# An antibody Fv against a bacterial DinB family protein

The antibody covered a largely helical surface of its target, a bacterial DinB family protein. Hydrophobic and polar side chains lay together there, beside a short loop of lysine, threonine and proline.

Target sequence: MEMKAYLIEIFEYNSSTNKKLLEKIELLPDREESIKLFSHLINCQYKWFARILKTPGYEKMDWWIPVYDFNKLEEEWNNSVQNWFDYLNTKTEDQLAAETNFIGYDGSLWAATPKDIALQLNYHSIHHRAQIQTLIRQQGVEPDFVDYIGTKYRRLG

Starting Fv: VH: QVQLVQSGAEVKKPGASVKVSCKASGYIFTTRAINWMRQAPGQGLEWMGWIKASDGDTTYADKFQGRVTFTLDTSISTAYMELSRLRSDDTAVYYCARSLFYGLPSILAYWGQGTLVTVSS VL: DVVMTQSPLSLPVTLGQPASISCRSSQSLLEENSPDLLHWYLQKPGQSPQLLIYLLDNQFSGVPDRFSGSGSGTDFTLKISRVEAEDVGVYYCMQVLQVPLTFGQGTKLEIK

Co-folded model of the target and the binder:
């Protein structure tokens, strides 16, 4: 399986897993921090996408703002992740491995590959998903826990 | 599969109006913009404007301002273009096209099959 | 309005040879820190236009590697490294810097 196919599969897993969190967040007496963290994940998907395409104004996008209303989280997640699916599907393995550059928040020039940026989004999401799961458990709701290997292994016998 | 299917050919007299439909499938209709273009016989492409299916935000090319209206019916995933006070030089194939990415309405990734509108007396 | 001027308007090419289509804008298509705001389309005979290249040099899905876009500011080029029979049609550049969005007048590619 080529890197592109793995990235798409990982985005699919990440998306399905994060959407399950929304069902649990809805039940929380205090949803504010969970909404902020989930909004941060969405903003990161938008901003990294804008950095790769270099859309006008990308350098002014914020990692933490906006904080969406709860009722908008699923829509904004879907919009941001679908952009990544469409992007990945338009690229070859060589294009995903080639460096792209972008302007950082202080005006400095940086380089990374689209494949590493895509990996970063998924690793970063695991980090904040764990934080949200902790917030869910601390408020008396049982979070769903799904390991990636659970989507791959099979019982022999 | 993203697909845009347009309504059939129309023959109109000068002074009439035409309404062309563009039915979308294979994606969540409210997540993208629909652009409208036209192409007169033997001529190049001309952009008429866009409508963002998320909120109905419209932009018309100045040439068509006051004669063209874009509308949506999100319940059936359909966009409409209505052009009024038709003239013989409005004879063209009219195209709808969906934008590629959310937030970038001008990258015209998927096109309808076109609708021939003929304006003659 | 931004005027887009293509050359040549007619381009006969021998199969397997490279082809190059030029597009010039009446003003710079460069936004600060962004790629030039230019797309390329192909309209094959009897068909709707299809997207080839977006935002200067990004290849759309399913478009063969032999197609590439380049340029900067006001001068842009679409290159086909080896022309094939299915490449016949009219090529359009399109600026998306400002409304109204405008196309070049088209370049008709034909096989000699």
């Amino acid at each position: 399986m080529e890197m592109k196919a793995y990235l798409i599969e990982i985005f699919e897993y990440n998306s399905s897993t994060n959407k399950k969190l929304l069902e649990k967040i809805e039940l929380l007496p205090d949803r504010e921090e969970s909404i902020k963290l989930f909004s941060h994940l969405i903003n990161c998907q938008y901003k990294w996408f804008a950095r790769i395409l270099k859309t006008p104004g990308y350098e002014k996008m914020d990692w933490w703002i906006p904080v969406y209303d709860f009722n908008k989280l699923e829509e904004e997640w879907n919009n941001s992740v679908q952009n990544w699916f469409d992007y990945l599907n338009t690229k070859t393995e060589d294009q995903l491995a080639a460096e792209t550059n972008f302007i950082g928040y202080d005006g400095s020039l940086w380089a990374a590959t689209p494949k590493d940026i895509a990996l970063q989004l998924n690793y970063h999401s695991i980090h904040h998903r764990a934080q949200i799961q902790t917030l869910i458990r601390q408020q008396g709701v049982e979070p769903d826990f799904v390991d990636y290997i659970g989507t791959k292994y099979r019982r022999l016998g | 599969q993203v697909q845009l299917v347009q309504s059939g050919a129309e023959v109109k007299k000068p002074g009439a109006s035409v309404k062309v439909s563009c039915k979308a499938s294979g994606y969540i209709f409210t997540t993208r913009a629909i652009n409208w273009m036209r192409q007169a016989p033997g001529q190049g492409l001309e952009w008429m404007g866009w409508i963002k299916a998320s909120d109905g935000d419209t932009t018309y090319a100045d040439k068509f301002q006051g004669r063209v209206t874009f509308t949506l019916d999100t319940s059936i995933s359909t966009a409409y273009m209505e052009l009024s006070r038709l003239r013989s030089d409005d004879t063209a194939v009219y195209y709808c096209a969906r934008s590629l990415f959310y937030g970038l309405p001008s990258i015209l990734a998927y096109w309808g099959q076109g609708t021939l509108v003929t304006v003659s007396s | 309005d931004v005027v887009m001027t293509q050359s040549p308007l007619s381009l006969p090419v021998t199969l397997g040879q490279p082809a190059s289509i030029s597009c010039r804008s009446s003003q710079s298509l460069l936004e600060e820190n962004s790629p030039d705001l230019l797309h390329w389309y192909l309209q094959k005979p009897g068909q709707s236009p299809q997207l080839l290249i977006y935002l200067l040099d990004n290849q759309f899905s399913g478009v063969p590697d032999r197609f590439s876009g380049s340029g900067s500011g006001t001068d842009f080029t679409l290159k086909i490294s080896r022309v094939e029979a299915e490449d016949v049609g009219v090529y359009y550049c399109m600026q998306v810097l400002q409304v109204p969005l405008t196309f070049g007048q088209g370049t008709k590619l034909e096989i000699k």

All interfaces were predicted, and the changes in binding were computed from them rather than measured. Residues are numbered sequentially along each chain.

## CDR-H3 and CDR-L1 across the site

Heavy Y102H, in CDR-H3, left predicted binding about the same. Histidine kept the tyrosine's packing against target Tyr46 and Asn79 and its backbone hydrogen bond to target Asn83. A new hydrogen bond to target Asn79 and extra packing by heavy Ile28 and Thr31 brought no net gain, so tyrosine stayed.

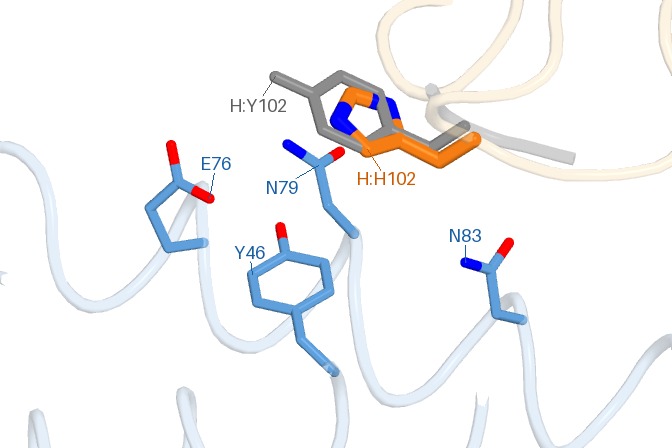
Heavy Y102H, with the old side chain gray, the new one orange, and target Tyr46, Glu76, Asn79 and Asn83 blue. These views use one predicted model apiece and draw its polar contacts as dashes; the description keeps to bonds found in a majority of the models.

Light E31Y, in CDR-L1, was predicted to bind much like the parent sequence. Either side chain rested on target Pro56. Contacts gained elsewhere, including a hydrogen bond from light Glu32 to the backbone of target Gly57, made little difference, and the mutation was set aside.

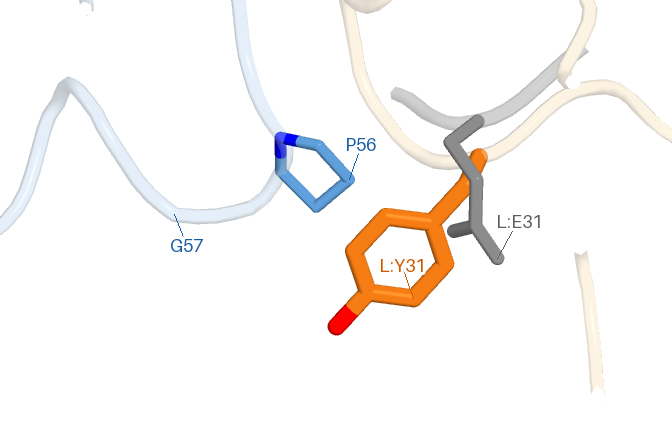
Light E31Y beside target Pro56 and Gly57.

Heavy F101G had little effect on predicted stability and was not kept. The phenylalanine had lain against target Phe49, Leu53, Asn83, Asp86 and Tyr87, whereas glycine made no lasting contact. The antibody shifted, losing contacts at heavy Tyr102 and Leu104 while heavy Ile28 and Thr31 engaged target Asn78, Asn79 and Gln82. This rearrangement may have compensated for the missing ring.

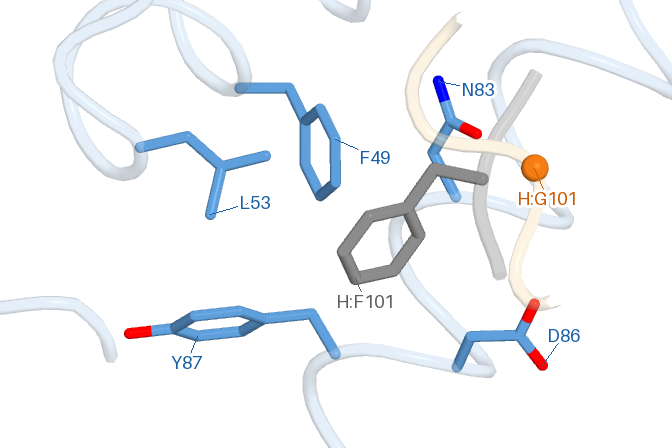
Heavy F101G with target Phe49, Leu53, Asn83, Asp86 and Tyr87.

Heavy Y102F was also neutral for predicted binding, and the parent sequence stood. Phenylalanine reproduced the packing on target Tyr46 and Asn79 and the backbone hydrogen bond to Asn83, suggesting that the tyrosine hydroxyl contributed little.

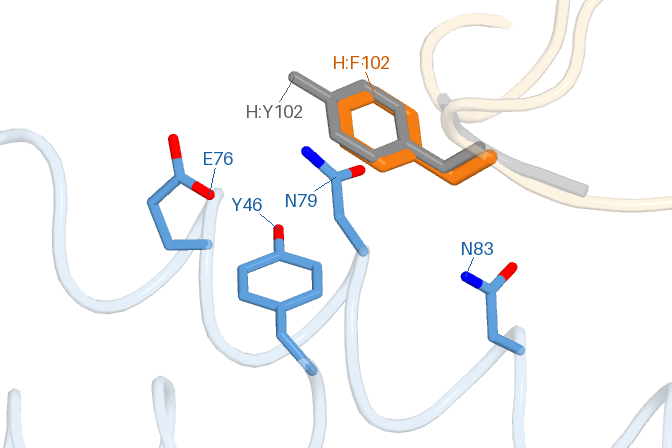
Heavy Y102F near target Tyr46, Asn79 and Asn83.

Light D36N was predicted to stabilize the complex and entered the parent sequence. Neither aspartate nor asparagine touched the target consistently, but neighboring light Leu37 now packed against target Pro56. The benefit was probably indirect: removing a charge while preserving size may have let CDR-L1 settle differently.

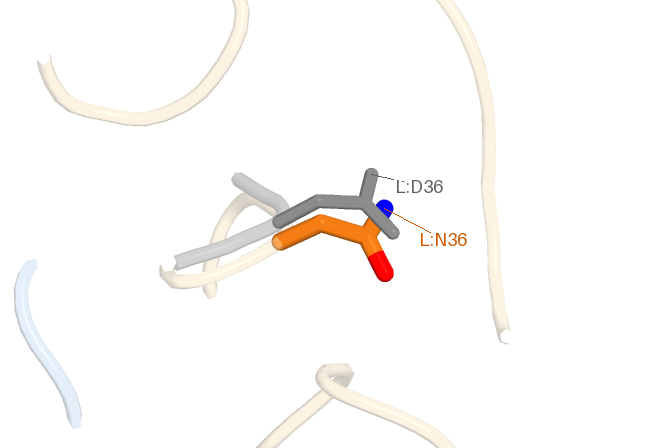
Light D36N, with no target residue near enough to draw.

With light S34F, predicted binding was weaker. Serine had hydrogen-bonded to the backbone of target Lys54 and fitted against Thr55 and Pro56. Phenylalanine exchanged all of this for contact with target Tyr58. A small polar residue seemed to suit the target loop better, and serine was retained.

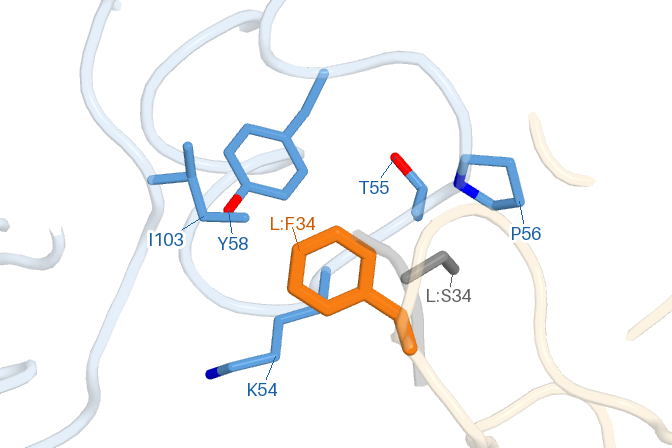
Light S34F with target Lys54, Thr55, Pro56 and Tyr58.

Heavy F101L was predicted to destabilize the complex severely. This candidate could not be placed reliably on the target, so its contacts were unknown. Branched leucine may fit poorly where the flat ring met target Phe49, Leu53 and Tyr87. Lost bulk alone was an inadequate explanation, since glycine had been tolerated in the earlier parent sequence, with a shifted pose.

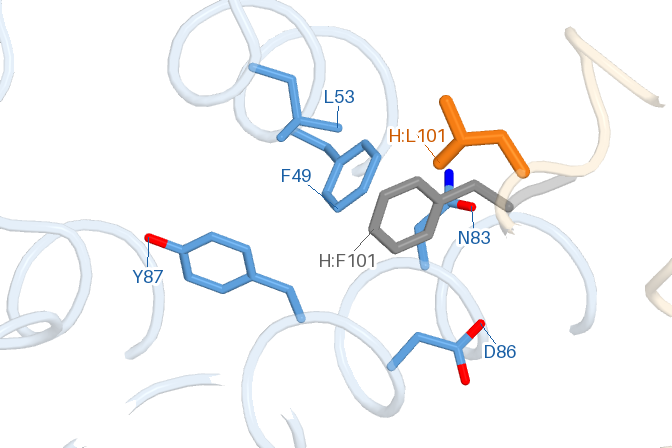
Heavy F101L among target Phe49, Leu53 and Tyr87.

The heavy Y102R candidate was predicted to bind far more weakly, and its binding geometry was uncertain. Tyrosine, histidine and phenylalanine had each offered a ring to target Tyr46 and Asn79. A flexible, positively charged arginine was presumably a poor substitute on that surface.

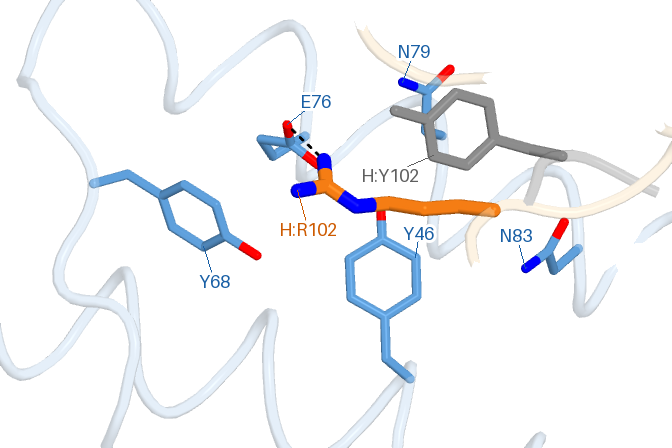
Heavy Y102R near target Tyr46, Glu76, Asn79 and Asn83.

## CDR-L1 along the target loop

Light P35A strengthened predicted binding and joined light D36N in the parent sequence. Alanine preserved the proline's packing on target Lys54 and added a hydrogen bond between their backbones. Proline has no amide hydrogen and restricts the main chain, so replacing it plausibly supplied either the donor or the geometry for this bond.

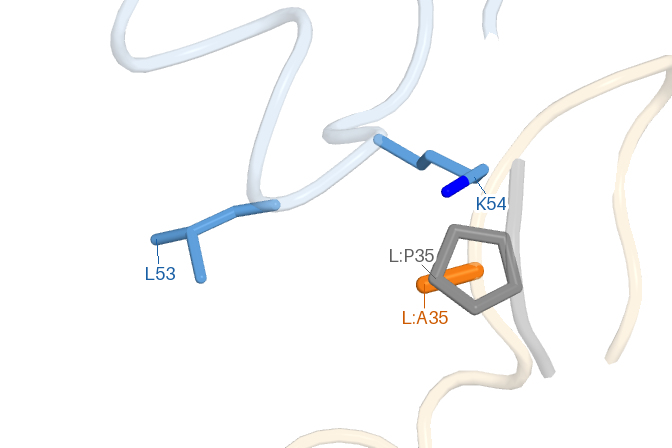
Light P35A beside target Leu53 and Lys54.

Light E32K made no appreciable difference to predicted binding. Glutamate had sat near the like charge of target Glu59, but lysine only grazed that residue and formed no salt bridge. The repulsion was probably minor, and glutamate remained.

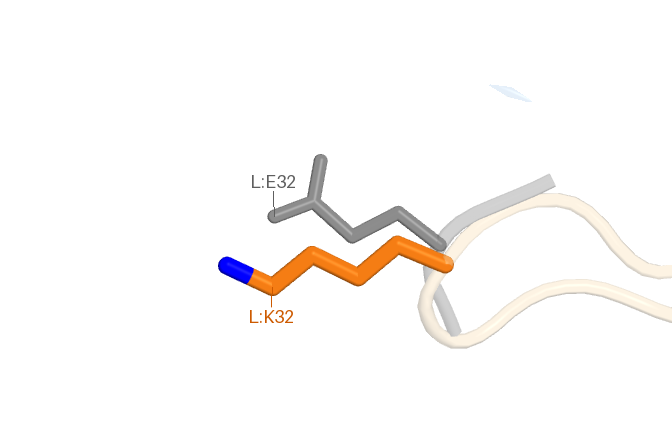
Light E32K, with no target residue within drawing range.

Predicted stability was essentially unchanged by light L37M, which was not adopted. Methionine lay against target Pro56 as leucine had, so either hydrophobic side chain appeared sufficient to cover the proline ring.

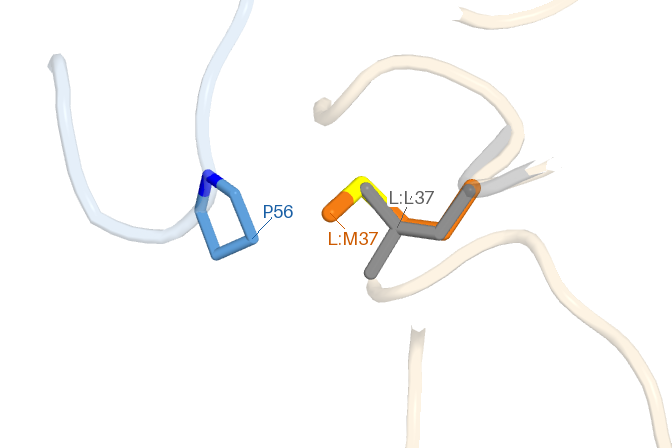
Light L37M next to target Pro56.

Light A35Y was predicted to destabilize the complex. Tyrosine retained both the packing and the backbone hydrogen bond with target Lys54 and also reached target Leu53, so the contacts did not explain the loss. Its bulk may have been awkward to accommodate, and alanine stayed.

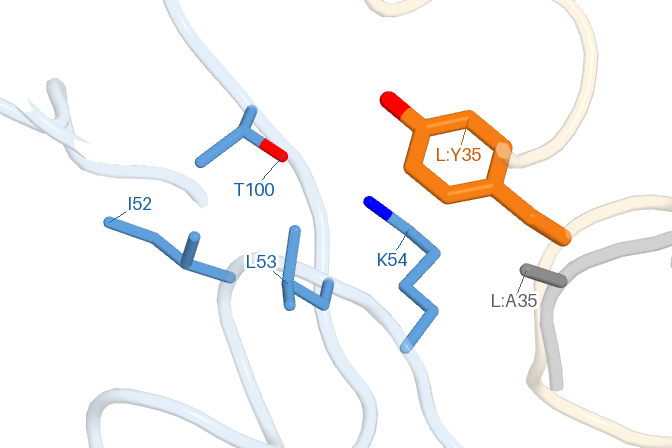
Light A35Y with target Ile52, Leu53, Lys54 and Thr100.

## The heavy chain around target Asp86

Heavy R32H, in CDR-H1, weakened predicted binding. Arginine had formed a salt bridge with target Asp86, which histidine scarcely reached. Being shorter and mostly uncharged at neutral pH, histidine likely lacked both properties needed to pair with that carboxylate.

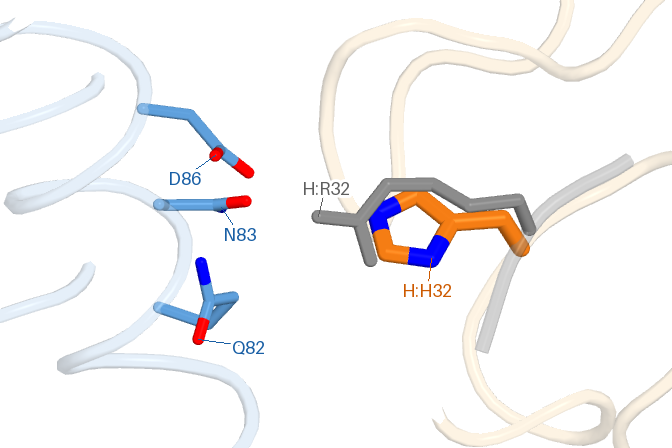
Heavy R32H near target Gln82, Asn83 and Asp86.

For heavy F101H, predicted binding was much weaker, and no dependable pose emerged. Histidine is aromatic, but smaller and more polar than phenylalanine, and may be costly to bury against target Phe49, Leu53 and Tyr87. Like leucine, it perhaps neither matched the original fit nor allowed the rearrangement seen with glycine.

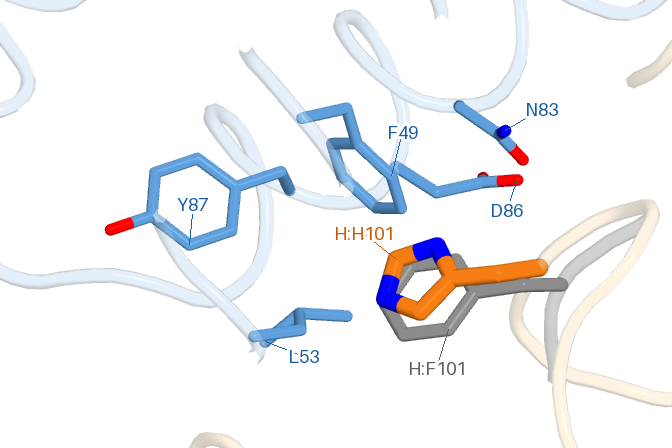
Heavy F101H among target Phe49, Leu53 and Tyr87.

## CDR-L2 and the adjoining framework

Light Y54H, a framework mutation, was predicted to destabilize the complex. In the parent sequence, tyrosine hydrogen-bonded to target Thr90, whereas histidine held no persistent contact. The shorter side chain probably could not span the gap.

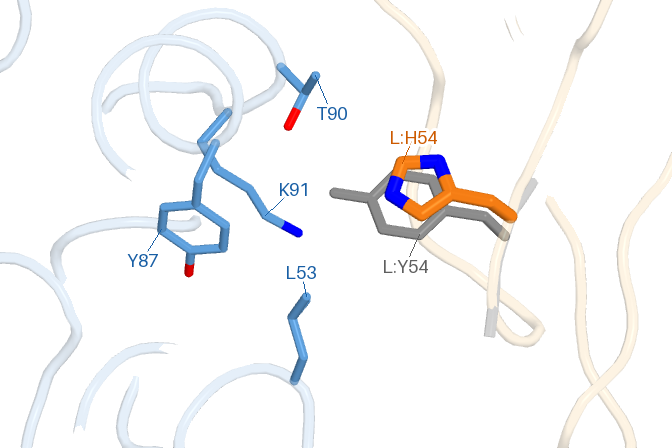
Light Y54H with target Leu53, Tyr87, Thr90 and Lys91.

The light L55Y candidate, altered in CDR-L2, was predicted to bind about as tightly as the parent sequence and was not carried forward. Tyrosine kept the leucine's contact with target Leu53 and added one with Thr55, but light Tyr54 lost its hydrogen bond to target Thr90. The two effects may have cancelled.

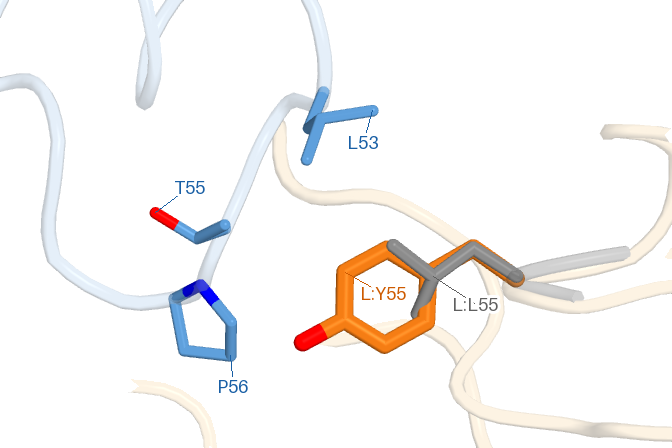
Light L55Y beside target Leu53, Thr55 and Pro56.

## The whole interface

The best design carried light D36N+P35A. It was predicted to bind far more tightly than the starting Fv, and its interface was modelled with confidence.

Final Fv: VH: QVQLVQSGAEVKKPGASVKVSCKASGYIFTTRAINWMRQAPGQGLEWMGWIKASDGDTTYADKFQGRVTFTLDTSISTAYMELSRLRSDDTAVYYCARSLFYGLPSILAYWGQGTLVTVSS VL: DVVMTQSPLSLPVTLGQPASISCRSSQSLLEENSANLLHWYLQKPGQSPQLLIYLLDNQFSGVPDRFSGSGSGTDFTLKISRVEAEDVGVYYCMQVLQVPLTFGQGTKLEIK

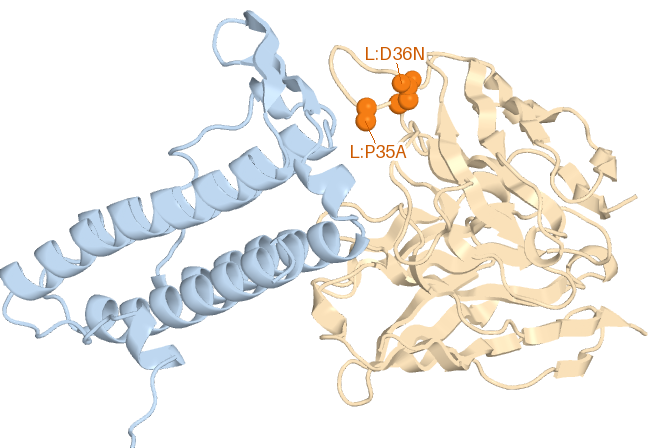
The final complex, with the target pale blue, the antibody pale orange and the side chains of light D36N+P35A as orange spheres.

On the target helices, the predictions favored phenylalanine at heavy 101 for the hydrophobic patch, an aromatic ring at heavy 102 against target Tyr46, and arginine at heavy 32 for target Asp86. Tyrosine at light 54 supplied the reach to target Thr90.

Along the target loop from Lys54 to Pro56, they favored compact residues in CDR-L1: serine at light 34, alanine at light 35 for backbone pairing, and neutral asparagine at light 36, with leucine or methionine at light 37. Light 31, 32 and 55 tolerated the mutations tried without benefiting from them.

The predictions argued against large aromatics at light 34 and 35, leucine or histidine at heavy 101, arginine at heavy 102, and shortening heavy 32 or light 54 to histidine. Overall, they favored preserving the contacts on the helices and making small adjustments where CDR-L1 met the target loop.